# A minibinder against an HK97 gp10 family phage protein

The starting design, an 88-residue minibinder, pairs its second strand with a strand of the target, an HK97 gp10 family phage protein from Clostridium. Its third helix lies along the target's helices, and its first presents a cluster of phenylalanines.

Target sequence: MLKDLHCVKSKFSAELPKLKTSMGKTLKDDIKRYTPRDSGRLAKSYKLKVTGDEIEVSTDVEYAPYVDNGHSAGSSFVKGVHMYDKAINNFHVKSDKLVNDFLDQVNPFK

Starting design: EPPKPKIYHIGGFSDDDDDEESLKKGAEFLNFFKEAFGKNSPEYKEMKKALKKLKKKKPPKEEKNPNKPIFRINFYSYLLLLIIRYLQ

Predicted complex (target, then binder):
Amino acid sequence: MLKDLHCVKSKFSAELPKLKTSMGKTLKDDIKRYTPRDSGRLAKSYKLKVTGDEIEVSTDVEYAPYVDNGHSAGSSFVKGVHMYDKAINNFHVKSDKLVNDFLDQVNPFK
Amino acid sequence: EPPKPKIYHIGGFSDDDDDEESLKKGAEFLNFFKEAFGKNSPEYKEMKKALKKLKKKKPPKEEKNPNKPIFRINFYSYLLLLIIRYLQ
């Protein structure tokens, strides 16, 4: 019946901030996971910033676009890793699961 | 030509996200947000803004490239999109 309606509201209110934090960590971890770890400098460089409505992950490593997209080396081209497209695709899969799990916990009408 | 850094936007709305049934389901869940957080809460206010953005069909803005890659999630817009899919 409706015995747990107050509990569902309380759980929803408690879990939403955790969902935001989990999304941010998941995005950063996915970007890091697909980044080459030669010296580890780029993979260690990602910074997470979480604000009210925004989650940002950034790097101050200037050569990151060359690793991602590829670059010229003399008369040849070094193929890009394309880690950011891969990371974003995987993040969409993981975030969908995070939100579905969250909604399964807090949706009183299922 | 050197590769350009760019901003990766996650959670932008598309033409497929704003049909009448999706908007109705979004509005119904917005009421639940109001009950859970209160009408004066930042959470409810941000989700209400996200629903207005969905109704306006605003395309993602193309921003100037920064000096370095940035990945940005608009949390409440992305959450609203995923809630609407869940409710379908």
């Amino acid at each position: 019946m409706l015995k747990d309606l107050h509990c569902v509201k309380s759980k929803f209110s408690a879990e939403l901030p955790k969902l935001k934090t989990s999304m941010g960590k998941t995005l950063k971890d996915d970007i890091k996971r697909y980044t080459p770890r030669d010296s580890g400098r780029l993979a260690k460089s990602y910074k997470l910033k979480v604000t009210g409505d925004e989650i940002e992950v950034s790097t101050d490593v200037e050569y990151a676009p060359y690793v991602d997209n590829g670059h010229s080396a003399g008369s040849s081209f070094v193929k890009g890793v394309h880690m950011y497209d891969k990371a974003i695709n995987n993040f969409h899969v993981k975030s969908d699961k995070l939100v579905n799990d969250f909604l399964d916990q807090v949706n009183p009408f299922k | 030509e050197p590769p350009k850094p760019k901003i990766y936007h996650i959670g932008g709305f598309s033409d497929d996200d704003d049909d009448e049934e999706s908007l109705k389901k979004g509005a119904e869940f917005l009421n639940f947000f109001k009950e859970a957080f209160g009408k004066n809460s930042p959470e409810y206010k941000e989700m209400k803004k996200a629903l207005k953005k969905l109704k306006k069909k605003k395309p993602p803005k193309e921003e100037k490239n920064p000096n370095k890659p940035i990945f940005r999630i608009n949390f409440y817009s992305y959450l609203l999109l995923l809630i609407i899919r869940y409710l379908q």

All structures and outcomes here are computed, not measured. Each variant is compared with the working design, the best so far. Changes are always to the binder.

## The loops and paired strand

Binder Pro69 forms a backbone hydrogen bond with target Thr59, and binder Tyr78 touches target Met23, Phe91, His92 and Ser95. Does Pro69Leu with Tyr78Met cost any binding?

Prediction: No, binding holds. Binder Lys68 takes over the backbone bond, and Met78 keeps target Met23 and Phe91, suggesting that tyrosine's hydrogen bonds are dispensable.

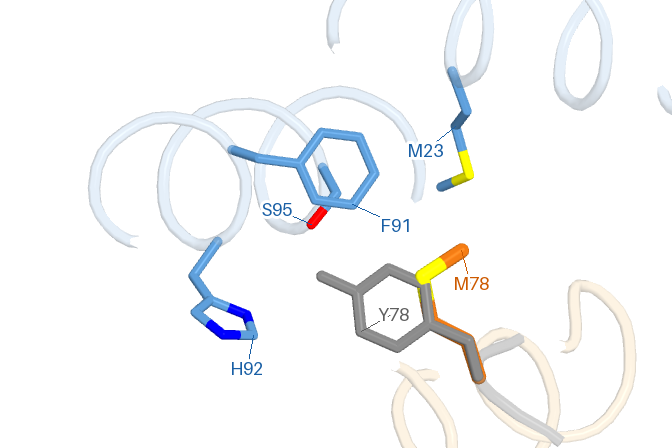
Tyr78Met by target Met23, Phe91, His92 and Ser95, with the old side chain gray, the new orange and target residues blue. Each close-up shows one of several predicted models, with close polar atoms joined by dashes; a bond that most other predictions lack is treated as absent in the text.

Binder Pro3 rests on target Pro65, Tyr66 and Asn69, while binder Phe71 sits among target Ile31, Val57, Tyr84 and Ile88. How would binding shift with Pro3Lys and Phe71Ile?

Prediction: It would probably not shift. Lys3 keeps only target Asn69. Ile71 trades side-chain contact with target Val57 for Leu27, so this hydrophobic pocket apparently needs no ring.

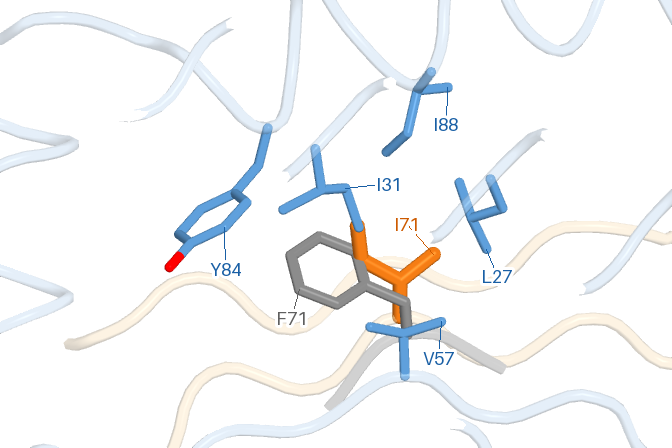
Phe71Ile among target Leu27, Ile31, Val57, Tyr84 and Ile88.

How do Pro3Tyr and Pro69Leu, replacing two prolines that touch target Pro65, alter recognition?

Prediction: Recognition is essentially unchanged. Tyr3 adds a hydrogen bond to target Asn69, but small losses elsewhere may offset it.

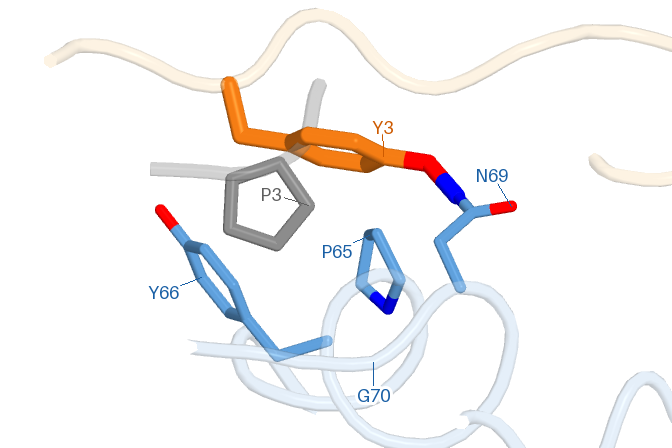
Pro3Tyr beside target Pro65, Tyr66 and Asn69.

Binder Arg72 forms salt bridges with target Glu54 and Glu56, and binder Phe75 nestles among target Leu16, Leu19, Lys20, Met23 and Ile55. Do Arg72His and Phe75Asp leave the target bound more firmly?

Prediction: No, far less firmly. No reliable binding arrangement emerges. Losing the salt bridges or placing charge in a greasy pocket could each be responsible.

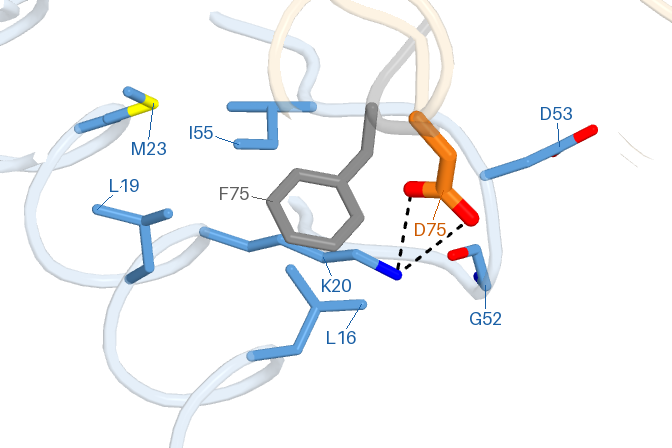
Phe75Asp by target Leu16, Leu19, Lys20, Met23 and Ile55.

Binder Glu46 lies near the like-charged target Asp53, and binder Lys68 touches target Thr59 and Asp60. Do Glu46Lys and Lys68Arg cost any binding?

Prediction: No, it stays about level. The new residues form salt bridges with target Asp53 and Glu62 respectively, but water may compete for such surface charges.

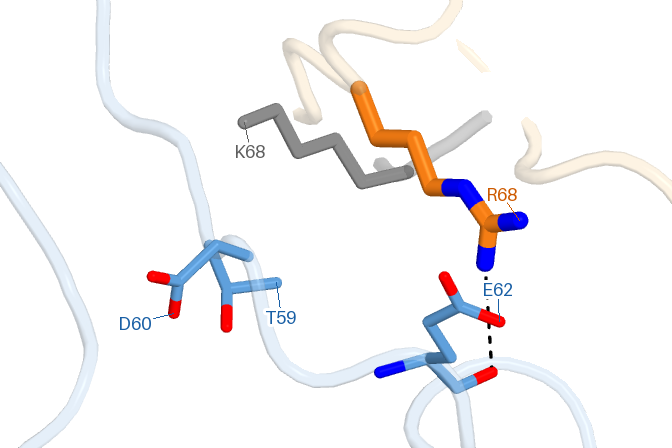
Lys68Arg near target Thr59, Asp60 and Glu62.

Binder Asp19 has no lasting target contact, while binder Ile73 touches target Leu27, Ile55 and Phe91. How would binding shift with Asp19Ser and Ile73Val?

Prediction: It would probably strengthen, and this becomes the working design. Ser19 stays clear of the target, and Val73 keeps only target Phe91 and its backbone bond to Ile55. The contacts do not explain the gain.

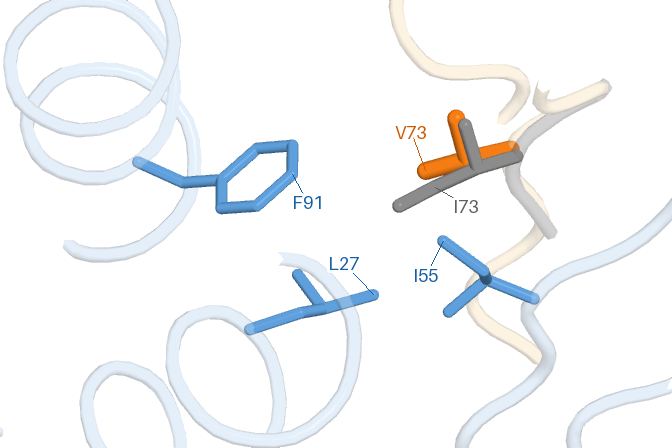
Ile73Val beside target Leu27, Ile55 and Phe91.

## The aromatic patches and their neighbours

Binder Tyr8 hydrogen-bonds to target Asp68 and touches Tyr84 and Ile88; binder Phe32 meets target Val8, Lys9, Phe12 and Pro108. How do Tyr8Val and Phe32Leu alter recognition?

Prediction: Recognition worsens. The binder's new valine keeps only target Ile88, and its leucine only Phe12 and Pro108. Smaller side chains probably cover these patches less well.

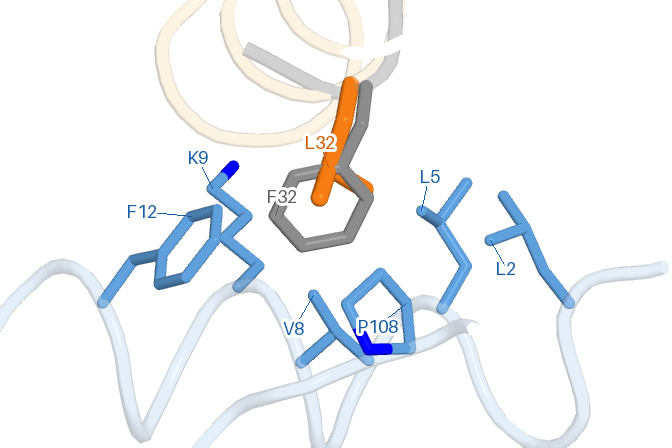
Phe32Leu by target Val8, Lys9, Phe12 and Pro108.

Binder Met47 makes no consistent target contact, and binder Pro69 leans on target Thr59 and Pro65. Do Met47Phe and Pro69Glu leave the target bound more firmly?

Prediction: Yes, and both changes join the working design. Phe47 reaches target Phe12. Glu69 adds contact with target Tyr84 and a backbone bond to Thr59, which the working design had been missing. Either change could account for the gain.

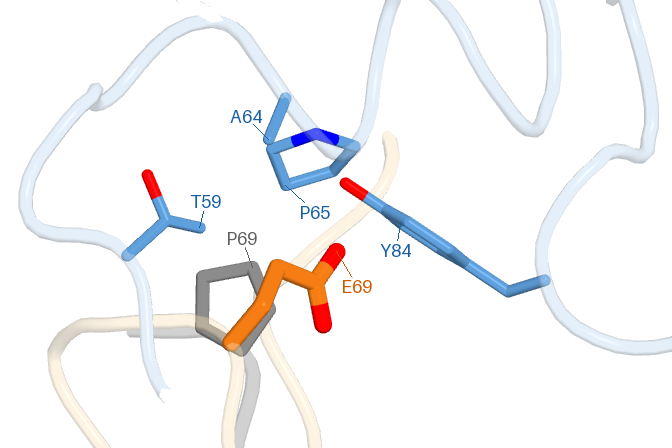
Pro69Glu near target Thr59, Pro65 and Tyr84.

Binder Pro5 touches target Pro65, and binder Phe71 fills the pocket by target Ile31. Do Pro5Asp and Phe71Tyr cost any binding?

Prediction: Yes, a great deal. Asp5 loses its contact, Tyr71 loses packing against target Val57 and Ile88, and binder Tyr8 releases target Asp68. The hydroxyl may suit the pocket poorly, or the loop may need its proline.

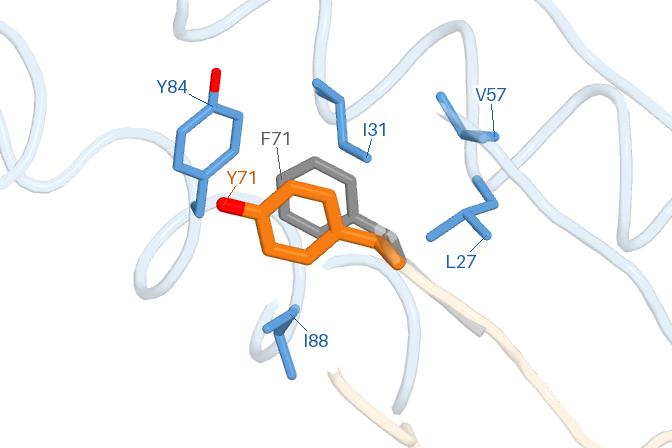
Phe71Tyr among target Ile31, Val57, Tyr84 and Ile88.

Binder Phe29 touches target Phe109, and binder Ile70 lies against target Glu56. How would binding shift with Phe29Met and Ile70Asn?

Prediction: It would likely weaken. Both contacts persist and Asn70 adds a hydrogen bond to target Glu56, but binder Arg72 loses its salt bridge to target Glu54. Asparagine may support the strand less well than isoleucine.

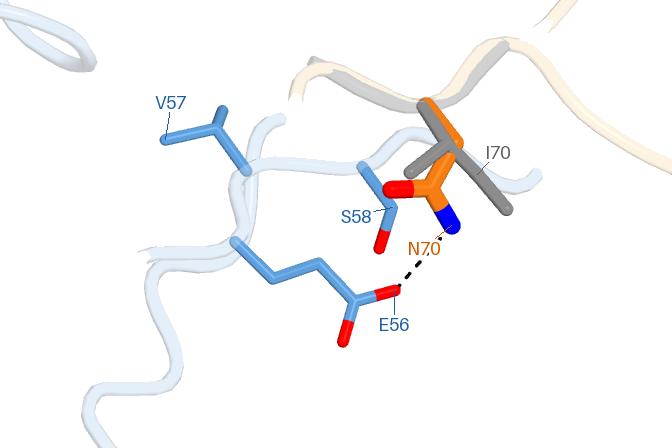
Ile70Asn beside target Glu56, Val57 and Ser58.

## The helical faces

Binder Ala36 grazes target Leu5 and Lys9, and binder Tyr78 hydrogen-bonds to target His92. How do Ala36Arg and Tyr78Phe alter recognition?

Prediction: Recognition is much the same. Arg36 rests on target Leu5, and Phe78 retains tyrosine's packing, again suggesting that the hydroxyl matters little.

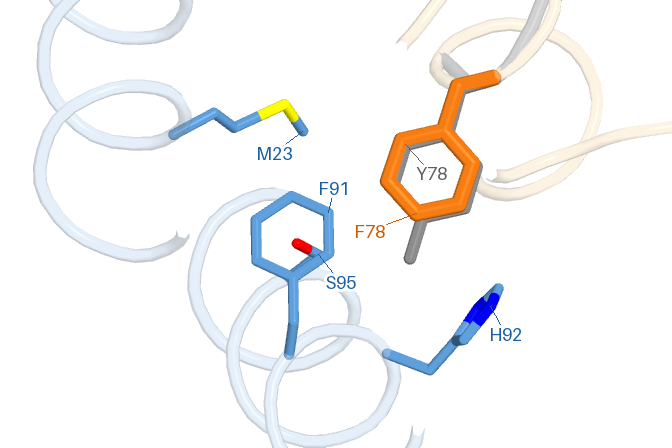
Tyr78Phe against target Met23, Phe91, His92 and Ser95.

Binder Phe37 covers target Val8, Lys9 and Phe12; binder Leu79 touches target Leu19 and Val99. Do Phe37Arg and Leu79Glu leave the target bound more firmly?

Prediction: No, far less firmly. The binder docks differently, with Arg37 disengaged and Glu79 forming a salt bridge to target Lys9. Charges probably fit the original nonpolar surfaces badly.

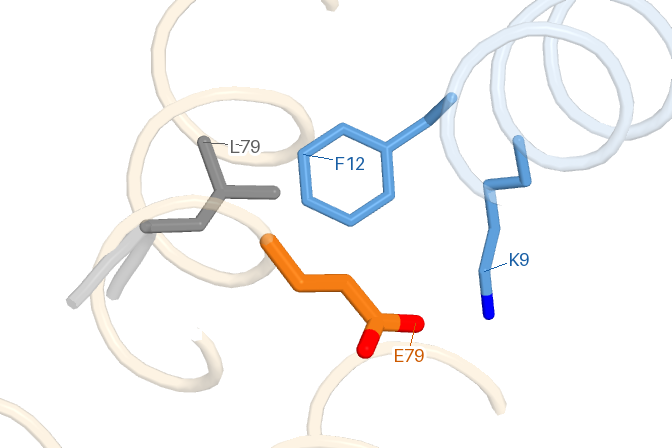
Leu79Glu near target Lys9 and Phe12, with the old binder laid onto the new pose.

Binder Pro2 touches target Tyr66; binder Tyr86 meets target Asn100 and Leu103 and hydrogen-bonds to Asp104. Do Pro2Val and Tyr86Phe cost any binding?

Prediction: No, binding holds. Val2 keeps target Tyr66 and Phe86 keeps only Leu103, so the polar contacts seem optional.

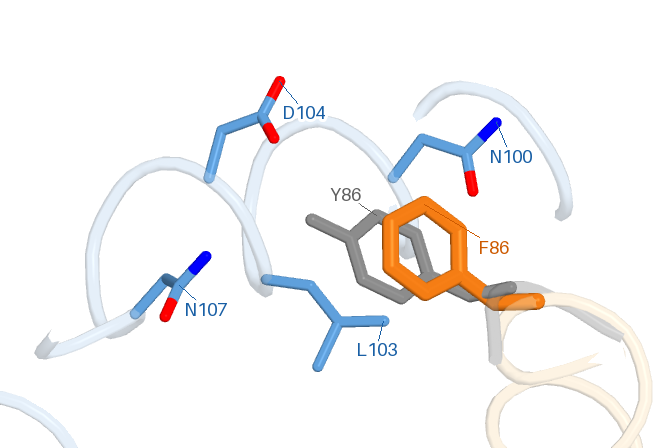
Tyr86Phe by target Asn100, Leu103 and Asp104.

## Along and around the strand

Binder Ile70 and Ile83 touch target Glu56 and Leu103 respectively. How would binding shift with Ile70Leu and Ile83Leu?

Prediction: It would likely weaken. Both contacts remain, but binder Phe32 slips off target Pro108 and Phe109. Isoleucine's branching near the backbone favors strands, which might explain why both variants replacing Ile70 suffer, though neither isolates it.

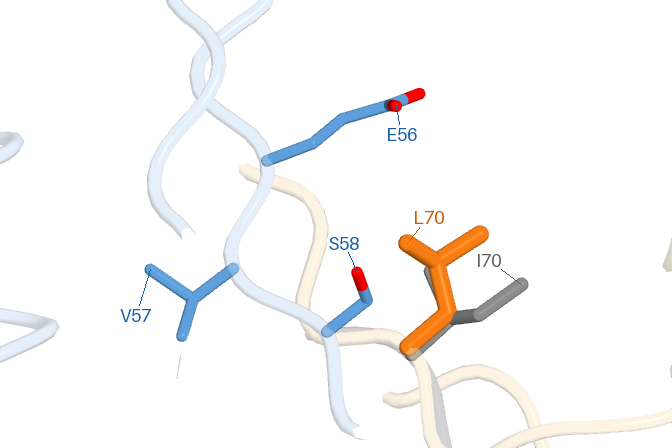
Ile70Leu beside target Glu56, Val57 and Ser58.

Binder Val73 touches target Phe91, and binder Phe75 occupies the pocket by target Leu16. How do Val73Ile and Phe75Tyr alter recognition?

Prediction: Recognition is about the same. Ile73 regains target Leu27 and Ile55, while Tyr75 hydrogen-bonds to the backbone of target Leu16, which may be why its hydroxyl is tolerated.

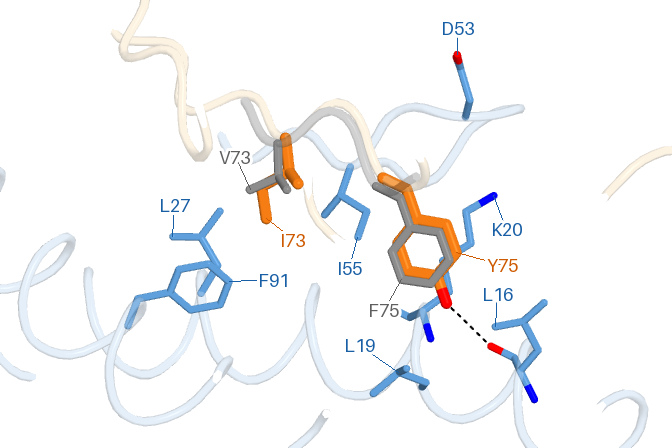
Phe75Tyr and Val73Ile by target Leu16, Lys20, Leu27, Ile55 and Phe91.

Binder Lys53 just brushes target Asp53, and binder Glu69 touches target Thr59, Pro65 and Tyr84. Do Lys53His and Glu69Ser leave the target bound more firmly?

Prediction: No, about as firmly. His53 makes no lasting contact, and Ser69 keeps only the backbone bond to target Thr59, suggesting that glutamate's side chain contributes little.

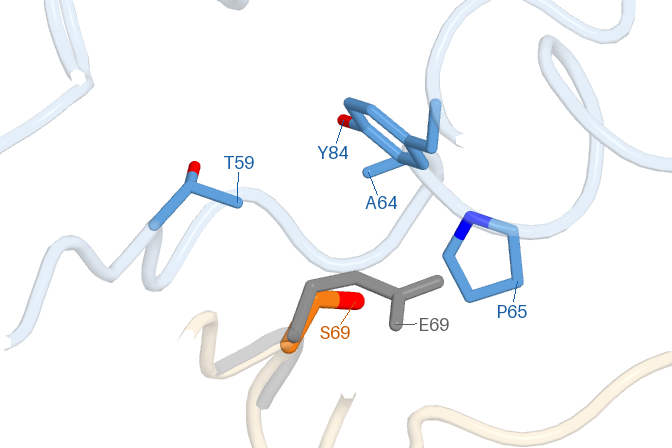
Glu69Ser near target Thr59, Pro65 and Tyr84.

Binder Pro2 rests on target Tyr66, and binder Phe71 sits between target Ile31 and Ile88. Do Pro2Asn and Phe71Trp cost any binding?

Prediction: No, binding holds. Asn2 keeps its contact, while Trp71 additionally reaches target Tyr46, Ser58 and Thr59. The pocket seems to accept extra bulk without rewarding it.

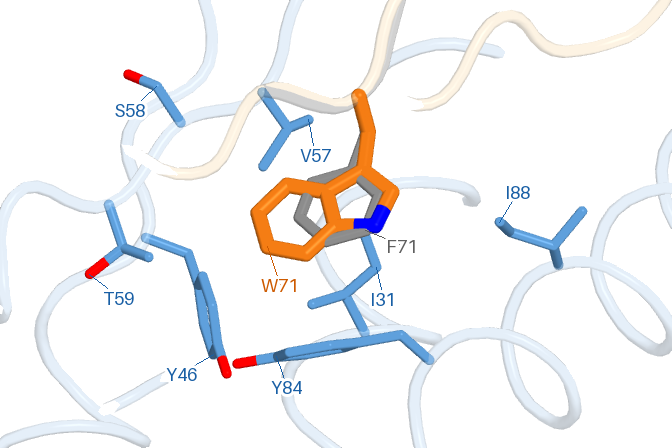
Phe71Trp among target Ile31, Tyr46, Val57, Tyr84 and Ile88.

Binder Phe37 and Phe75 cover the patches around target Phe12 and Leu19 respectively. How would binding shift with Phe37Val and Phe75Arg?

Prediction: It would likely weaken sharply, and no dependable complex emerges. Like aspartate, arginine probably suits the hydrophobic pocket poorly, though shrinking binder residue 37 may contribute.

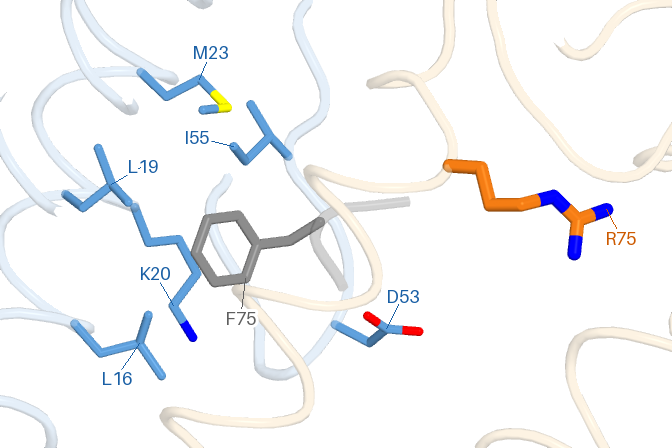
Phe75Arg by target Leu16, Leu19, Lys20 and Met23, with the variant laid onto the earlier design's pose.

## What the target wants

The best design carries Asp19Ser, Met47Phe, Pro69Glu and Ile73Val. It is predicted to bind far better than the start, with a confidently modelled interface.

Final design: EPPKPKIYHIGGFSDDDDSEESLKKGAEFLNFFKEAFGKNSPEYKEFKKALKKLKKKKPPKEEKNPNKEIFRVNFYSYLLLLIIRYLQ

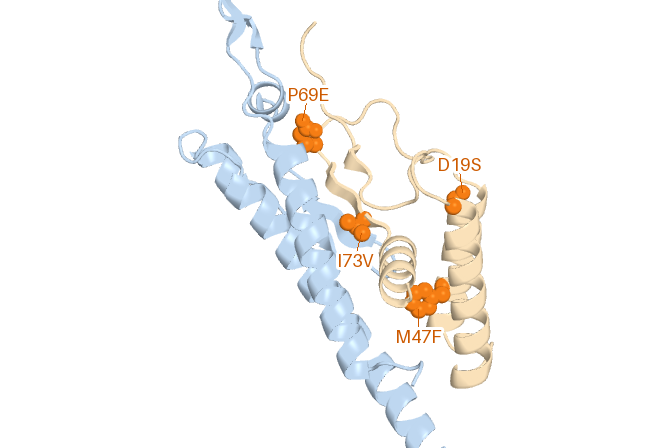
The final complex, with the target pale blue, the binder pale orange and side chains that differ from the start as orange spheres.

The predictions favor a binder backbone paired with target Asp53, Ile55, Val57 and Thr59. Along that stretch, they favor isoleucine at binder position 70, a hydrophobic residue at 71 (phenylalanine, isoleucine or tryptophan), arginine at 72 facing the target's glutamates, and valine or isoleucine at 73.

Around it, they favor an aromatic ring at binder position 75, nonpolar packing at 78 and 79, and retaining Pro5, Tyr8 and the phenylalanines at 29, 32, 37 and 47. Because changes come in pairs, these individual preferences remain inferences.

The predictions argue against charges at binder positions 37, 75 and 79, against shrinking the aromatics at 8 and 32 together, and against combining Asp5 with Tyr71. Extra salt bridges and side-chain hydrogen bonds at the rim bring little predicted benefit.